# Interface changes in an antibody Fv designed against RsfS

## The starting design

The target was the ribosomal silencing factor RsfS from Caldisericota, and the binder was an antibody Fv. All structures and binding outcomes described here came from computation, and none was measured.

Target sequence: MLKGRELASFIAKIIKDKKGRDIQIVNIRNIAVFTDYFVVSTVEVAEHGEAVMEEIWKKLKFENNLIPFVEQDKTSDWIVLDYGDVMVHIMTEEKREFYRIEELWSNEDKSAAK

Starting design: VH: QVQLQESGPGLVKPSETLSLTCTVSGGSTNDPYALRGWIRQPPGKGLEWIGSIFVEEIKWYNPSLKSRVTISVDTSKNQFSLKMNSMTAADTAVYYCARSKAVELGQISPGSPFSFPYWGQGTLVTVSS VL: QSALTQPPSVSGAPGQRVAISCTGSSANIGAGKPVHWYQQLPRTAPKLLIYGNSNRASGVPDRFSGSQSGTSASLVITGLQPEDEADYFCQSLDSSLRAIVFGTGTKVTVL

The predicted pose of the binder on its target:
Amino acid sequence: MLKGRELASFIAKIIKDKKGRDIQIVNIRNIAVFTDYFVVSTVEVAEHGEAVMEEIWKKLKFENNLIPFVEQDKTSDWIVLDYGDVMVHIMTEEKREFYRIEELWSNEDKSAAK
Amino acid sequence: QVQLQESGPGLVKPSETLSLTCTVSGGSTNDPYALRGWIRQPPGKGLEWIGSIFVEEIKWYNPSLKSRVTISVDTSKNQFSLKMNSMTAADTAVYYCARSKAVELGQISPGSPFSFPYWGQGTLVTVSS
Amino acid sequence: QSALTQPPSVSGAPGQRVAISCTGSSANIGAGKPVHWYQQLPRTAPKLLIYGNSNRASGVPDRFSGSQSGTSASLVITGLQPEDEADYFCQSLDSSLRAIVFGTGTKVTVL
């Protein structure tokens, strides 16, 4: 069963193939418990983000039998797919720069991820 | 100083949905980096974490309750809410809202965001026909 | 089965020392997750006493102290006073449950 770091890497590859940018895997296991990894990516516009989300959803559902919980703002400038072990963040540049979630969740225990 | 106040009905019929709102006032009330939580306590019993929210896109629930709980935030009103479906007598409890100290960017600390220095006074919700 | 277990009650005379244990597991305290402590006076909301194992919250007297070792934590009250009579709860993160967990609670009685 695809999970943990392998799941994060699989999702990152889908995002890359769908032209997502600045893809970052953040290990948060030492800080929190609600997930183990963030996969953070930048998309050009909301429609690009929805296309990326659809591709992830399809591949994980039909190839891996995994279904996420999905959250998104009204404009889909920030879409979250929660697979349990991995929380996927698909964000426009503006949203990513405003929230800086990879910086928030990368503290003193992040020395290995630099 | 941050202050929290729960509001909502004190009586809910079995199988219906509980809807509670927590209003945050004083201090820095509109901080997307503070953890907002709901905790309940059945009469004479211990504390049970229901769920928490940073922002609408990052929510986290007690797995034993996840299928029937929704937490939301409305930053324009300095409010966050709890909806809990399919209420039963076992859900009778005092419901508290709580909030962490806000996290400064780039720093998660032992006291933030997973401890709760700020609590509402609590509201008793009774589930009865 | 509770993830964090506390004795149901402890008691002491004024001026004495009492200790409250919080027993966890490798999924929570043993995984390095910090422990927080709350005091709950009758008919009131919990109040944060100790955060991050050993740090006192603002306004908490220094007769309250916290520590952690292995899979367990301890809250110690020295110079016990009548107003310390309350329920006390520990709290941590549990990686197996992916949850915030509270201890079972301890009633402190001042004799």

HC and LC mark residues of the binder's heavy and light chains, numbered sequentially along each chain rather than by an antibody scheme. Residues without a prefix belong to the target.

In the starting model, CDR-H2 lay across the target's strands. HC V55, HC E57 and HC I58 surrounded W78, and HC K59 formed a salt bridge with E71. CDR-H1 met F98 and Y99, while CDR-H3 reached L104 and W105. The light chain faced the loop around V33, where LC R98 hydrogen-bonded to the backbone and formed salt bridges with D36 and D85.

Each mutant was made from and compared with the parent sequence, meaning the best design up to that point.

## CDR-L3 and the V33 loop

LC R98->D was predicted to diminish binding. The arginine's salt bridges and its hydrogen bond to V33 disappeared, the aspartate only grazed F34, and the pose shifted. A negative charge was probably ill suited to a site flanked by D36 and D85.

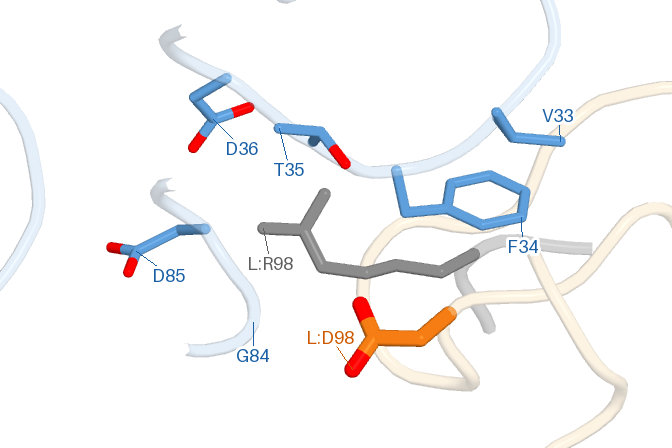
LC R98->D near target V33, D36 and D85, with the old side chain in gray, the new one in orange and target residues in blue. Each close-up shows one of several predicted models, with close polar atoms joined by dashes; some don't hold up in repeat predictions, and the text doesn't count them.

With LC L93->I, predicted binding diminished sharply. Both side chains touched V33, but LC K33 lost its contact there, and HC Y33 lost its hydrogen bond to F98 and its packing against Y99. Branching closer to the backbone may have altered how the Fv sat, although the local contacts did not explain so large an effect.

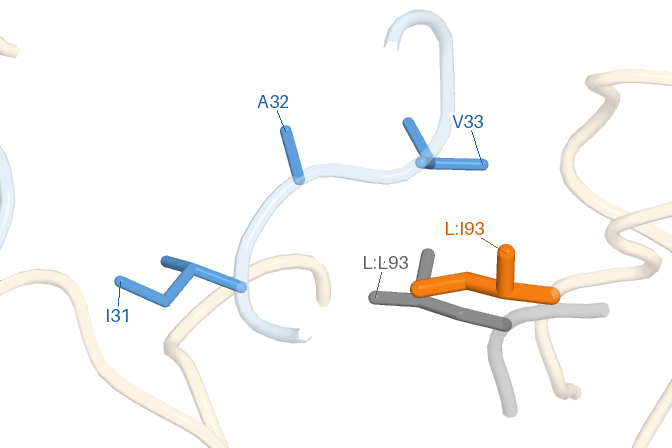
LC L93->I beside target I31, A32 and V33.

Combining LC D94->Y with LC R98->Y was predicted to diminish binding greatly. In the parent sequence, the aspartate had brushed V33 and the arginine had paired with D36 and D85. The mutant could not be placed reliably on the target, so its contacts were unknown. Lost charge pairing and added bulk were both plausible causes.

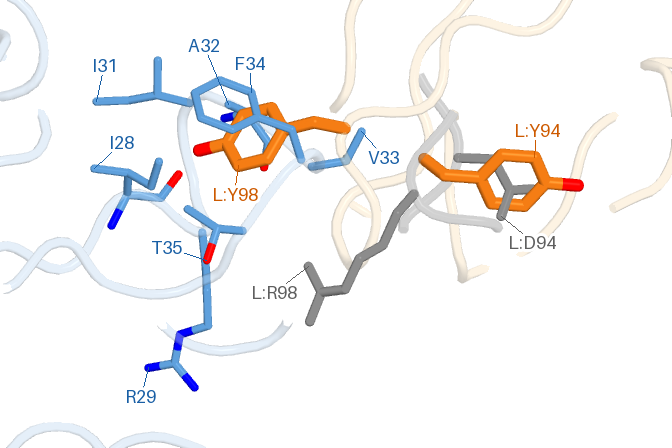
LC D94->Y and LC R98->Y near target V33, F34 and T35, with the mutant laid onto the earlier design's pose.

## Loops around W78, F34 and Y99

HC V55->L and HC P110->A together were predicted to boost binding. The leucine in CDR-H2 kept the valine's contacts with W78 and Y99, and its extra length may have fitted these rings better. In CDR-H3, the proline had made no consistent contact, whereas the alanine formed a backbone hydrogen bond to D109, perhaps because alanine has the amide hydrogen that proline lacks. Elsewhere, HC E56 gained a salt bridge with K95, and HC F54 and HC F114 left W105. Neither change was tested alone, and both entered the parent sequence.

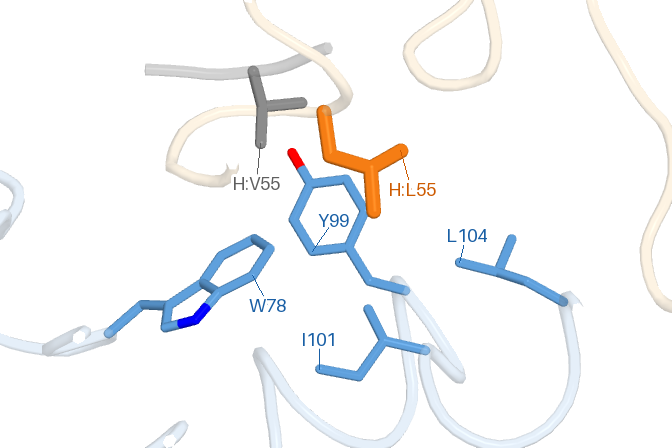
HC V55->L among target W78, Y99, I101 and L104.

Shortening a CDR-L3 side chain through LC I100->V diminished predicted binding. The isoleucine had no consistent target contact, and the valine only skimmed F34. Nearby contacts rearranged, with HC W49 reaching F34 as HC I58 left it. These exchanges offered no clear explanation, and the change was dropped.

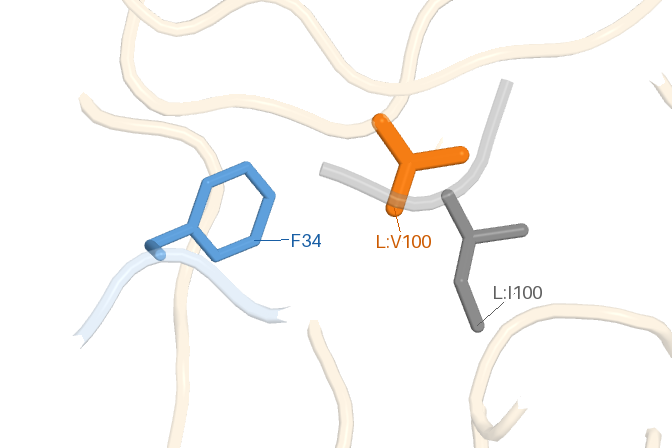
LC I100->V near target F34.

HC E104->W, in CDR-H3, was also predicted to diminish binding. Glutamate and tryptophan alike made only glancing contact with the target's L104, so the large ring found no new surface to bury. The contacts did not reveal why it fared worse.

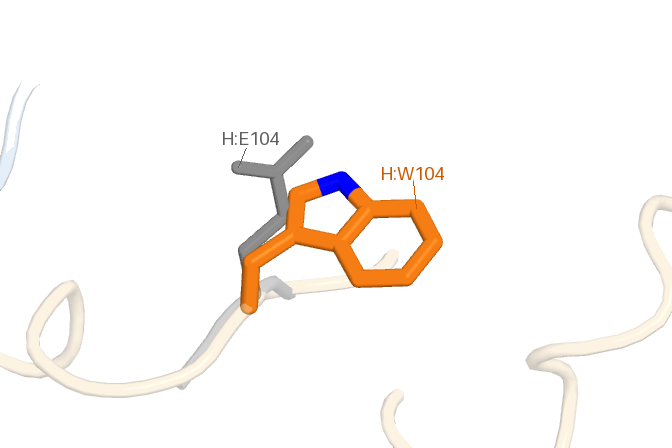
HC E104->W, with no target residue close enough to be drawn.

Predicted binding was essentially unchanged by HC Y33->H in CDR-H1. Histidine preserved the hydrogen bond to the Y99 backbone and the contact with L104, but gave up the bond to F98 and the packing against Y99. A smaller polar ring apparently sufficed, though the parent sequence kept its tyrosine.

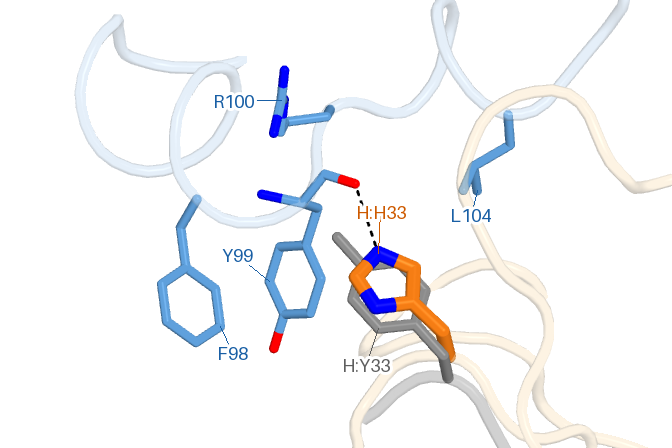
HC Y33->H beside target F98, Y99 and L104.

## CDR-H2 on the strands

HC E57->I was predicted to boost binding. The glutamate had hydrogen-bonded to the D73 backbone, but its charge sat close to the like charges of E71 and D73. Isoleucine rested against E71, Q72, W78 and V80, while HC L55 reached I101 and HC I58 reached M87. Relief of repulsion and better nonpolar packing probably outweighed the loss of that hydrogen bond and of the HC E56 salt bridge with K95. The change was carried forward.

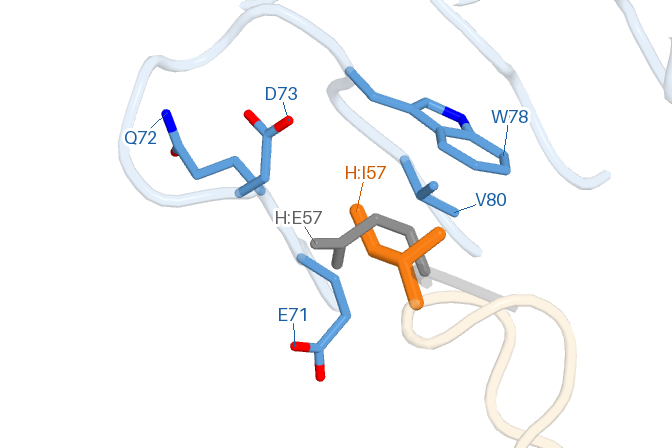
HC E57->I among target E71, D73, W78 and V80.

## CDR-H3 and its surroundings

The pair HC Q107->V and LC I100->L left predicted binding about the same. The glutamine's main-chain hydrogen bond with L104 gave way to a faint contact from valine. LC I100 by now lay against F34, and leucine did likewise. New contacts from HC F114 to A32 and F34 may have offset the lost bond. Neither change was kept.

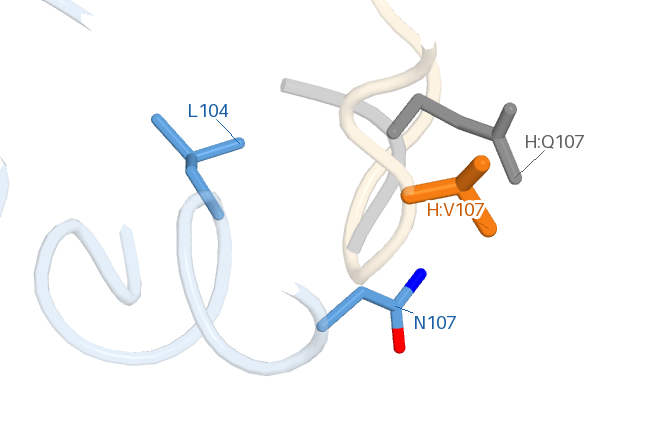
HC Q107->V near target L104 and N107.

HC S109->T made no appreciable difference to predicted binding. Both residues merely brushed I31 and S106, suggesting that the added methyl group had little to engage. Serine remained.

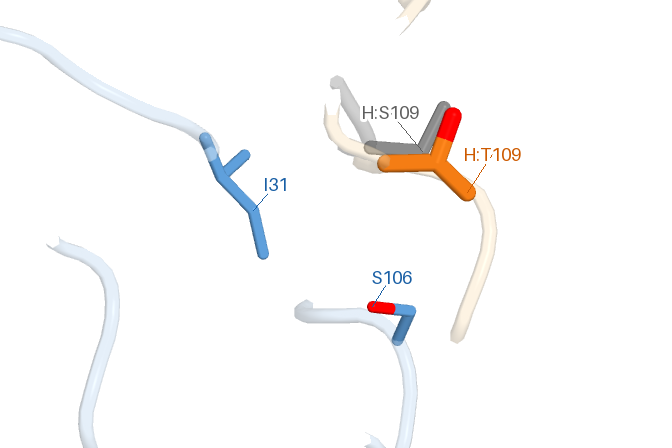
HC S109->T near target I31 and S106.

For HC I108->V with HC A110->S, predicted binding again held level. The isoleucine had touched I31, L104 and W105 and made main-chain hydrogen bonds with L104 and S106, whereas valine contacted only S106. Serine lost the alanine's light touch on N30 and I31, and HC F114 gained F34. This part of the loop seemed tolerant of rearrangement, and the parent sequence stood.

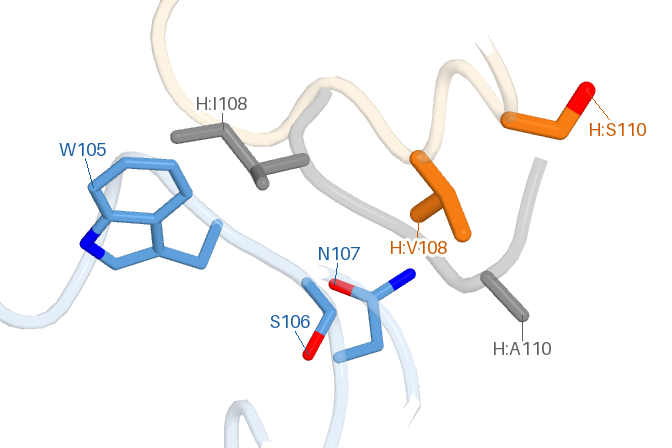
HC I108->V and HC A110->S near target W105, S106 and N107, with the old binder laid onto the new pose.

A boost in binding was predicted for HC P113->F. Neither residue contacted the target consistently, but the adjacent HC F114 settled against I31, A32 and F34. The effect was therefore probably indirect, perhaps through a reshaped CDR-H3. Although HC P32 left Y99, HC L55 left I101 and LC R98 stopped packing against V33, this mutant became the parent sequence.

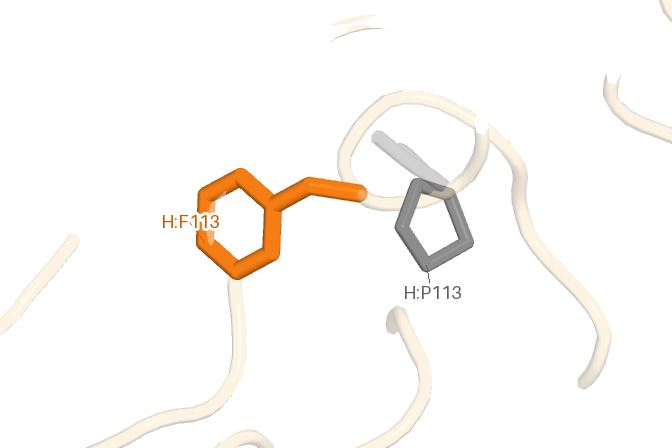
HC P113->F, with no target residue near enough to be shown.

## Either side of F34

HC I58->Y, made together with HC S109->G, was predicted to diminish binding severely. The isoleucine had nestled among F38, W78, M87 and H89. Tyrosine kept only M87 and touched F34 instead, while HC W49 lost F34 and HC W60 lost its hydrogen bond to T35. Glycine, like serine, grazed I31 and S106. A poorly fitting ring seemed the likelier cause, but added loop flexibility from glycine could not be excluded.

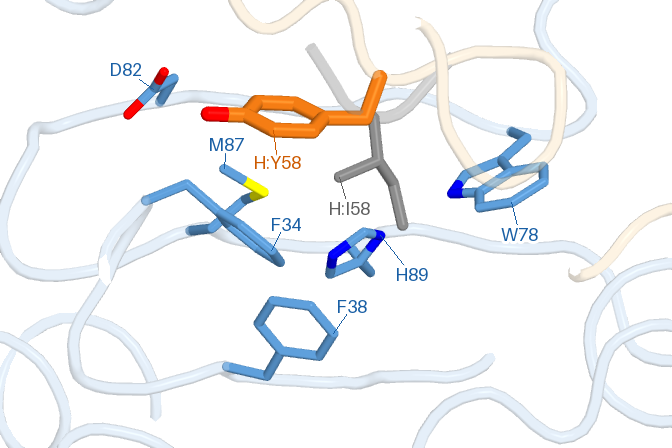
HC I58->Y among target F38, W78, M87 and H89.

Predicted binding diminished steeply with LC R98->I and LC A99->V. Isoleucine still touched F34 but could supply neither the salt bridges with D36 and D85 nor the hydrogen bond to V33. Valine lost the alanine's slight contacts with V33 and F34, and HC I58 left F38. The result was consistent with a need for arginine, although the valine may have contributed.

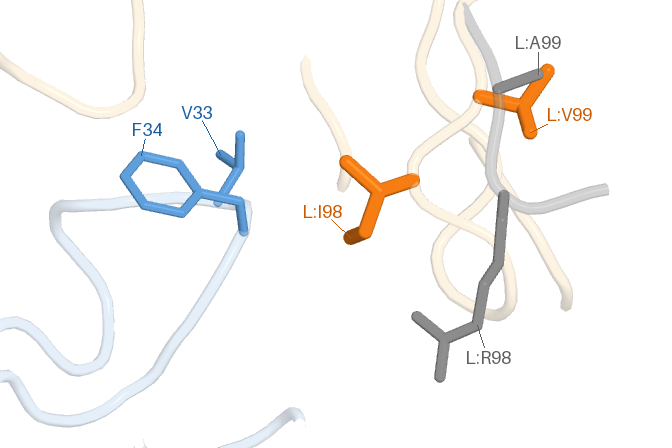
LC R98->I and LC A99->V near target V33 and F34, with the old binder laid onto the new pose.

## The resulting design

The best design carried HC V55->L, HC E57->I, HC P110->A and HC P113->F. It was predicted to bind far better than the starting design, and its interface was modelled with confidence.

Final design: VH: QVQLQESGPGLVKPSETLSLTCTVSGGSTNDPYALRGWIRQPPGKGLEWIGSIFLEIIKWYNPSLKSRVTISVDTSKNQFSLKMNSMTAADTAVYYCARSKAVELGQISAGSFFSFPYWGQGTLVTVSS VL: QSALTQPPSVSGAPGQRVAISCTGSSANIGAGKPVHWYQQLPRTAPKLLIYGNSNRASGVPDRFSGSQSGTSASLVITGLQPEDEADYFCQSLDSSLRAIVFGTGTKVTVL

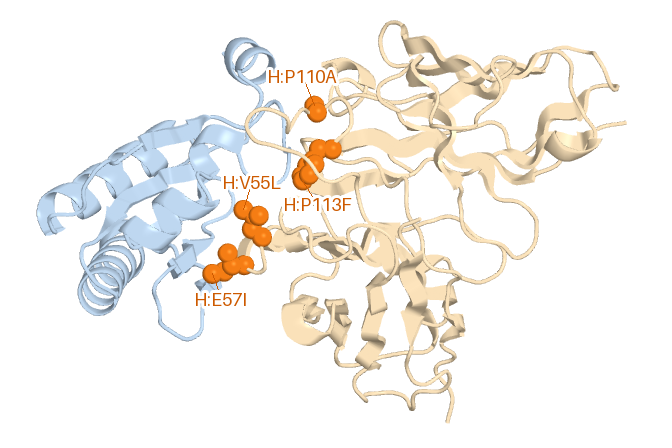
The whole final complex, with the target in pale blue, the binder in pale orange and side chains that differ from the start as orange spheres.

## What the target wants from a binder

The predictions favored aliphatic side chains on the face around W78. Isoleucine at HC 57 did better than an acid beside E71 and D73. Leucine at HC 55 and isoleucine at HC 58 completed this patch, although both were judged only in paired changes. At its rim, HC K59 and HC K66 paired with E71 and D82, but neither was varied.

The V33 loop favored nonpolar cover with a positive charge alongside. LC L93 met V33, while HC W49, HC W60, HC F114 and LC I100 gathered around F34. LC R98 bridged to D36 and D85, and every mutant lacking it fared worse.

Near Y99, either tyrosine or histidine served at HC 33. CDR-H3 held the stretch from E103 to S106 largely through its backbone and tolerated several modest changes, while phenylalanine at HC 113 appeared to help indirectly.

The predictions argued against replacing LC R98, placing acids beside the target's acidic residues, or putting tryptophan at HC 104 and, probably, tyrosine at HC 58. Even the conservative changes LC L93->I and LC I100->V were disfavored, suggesting that side-chain shape mattered as much as hydrophobicity around V33 and F34.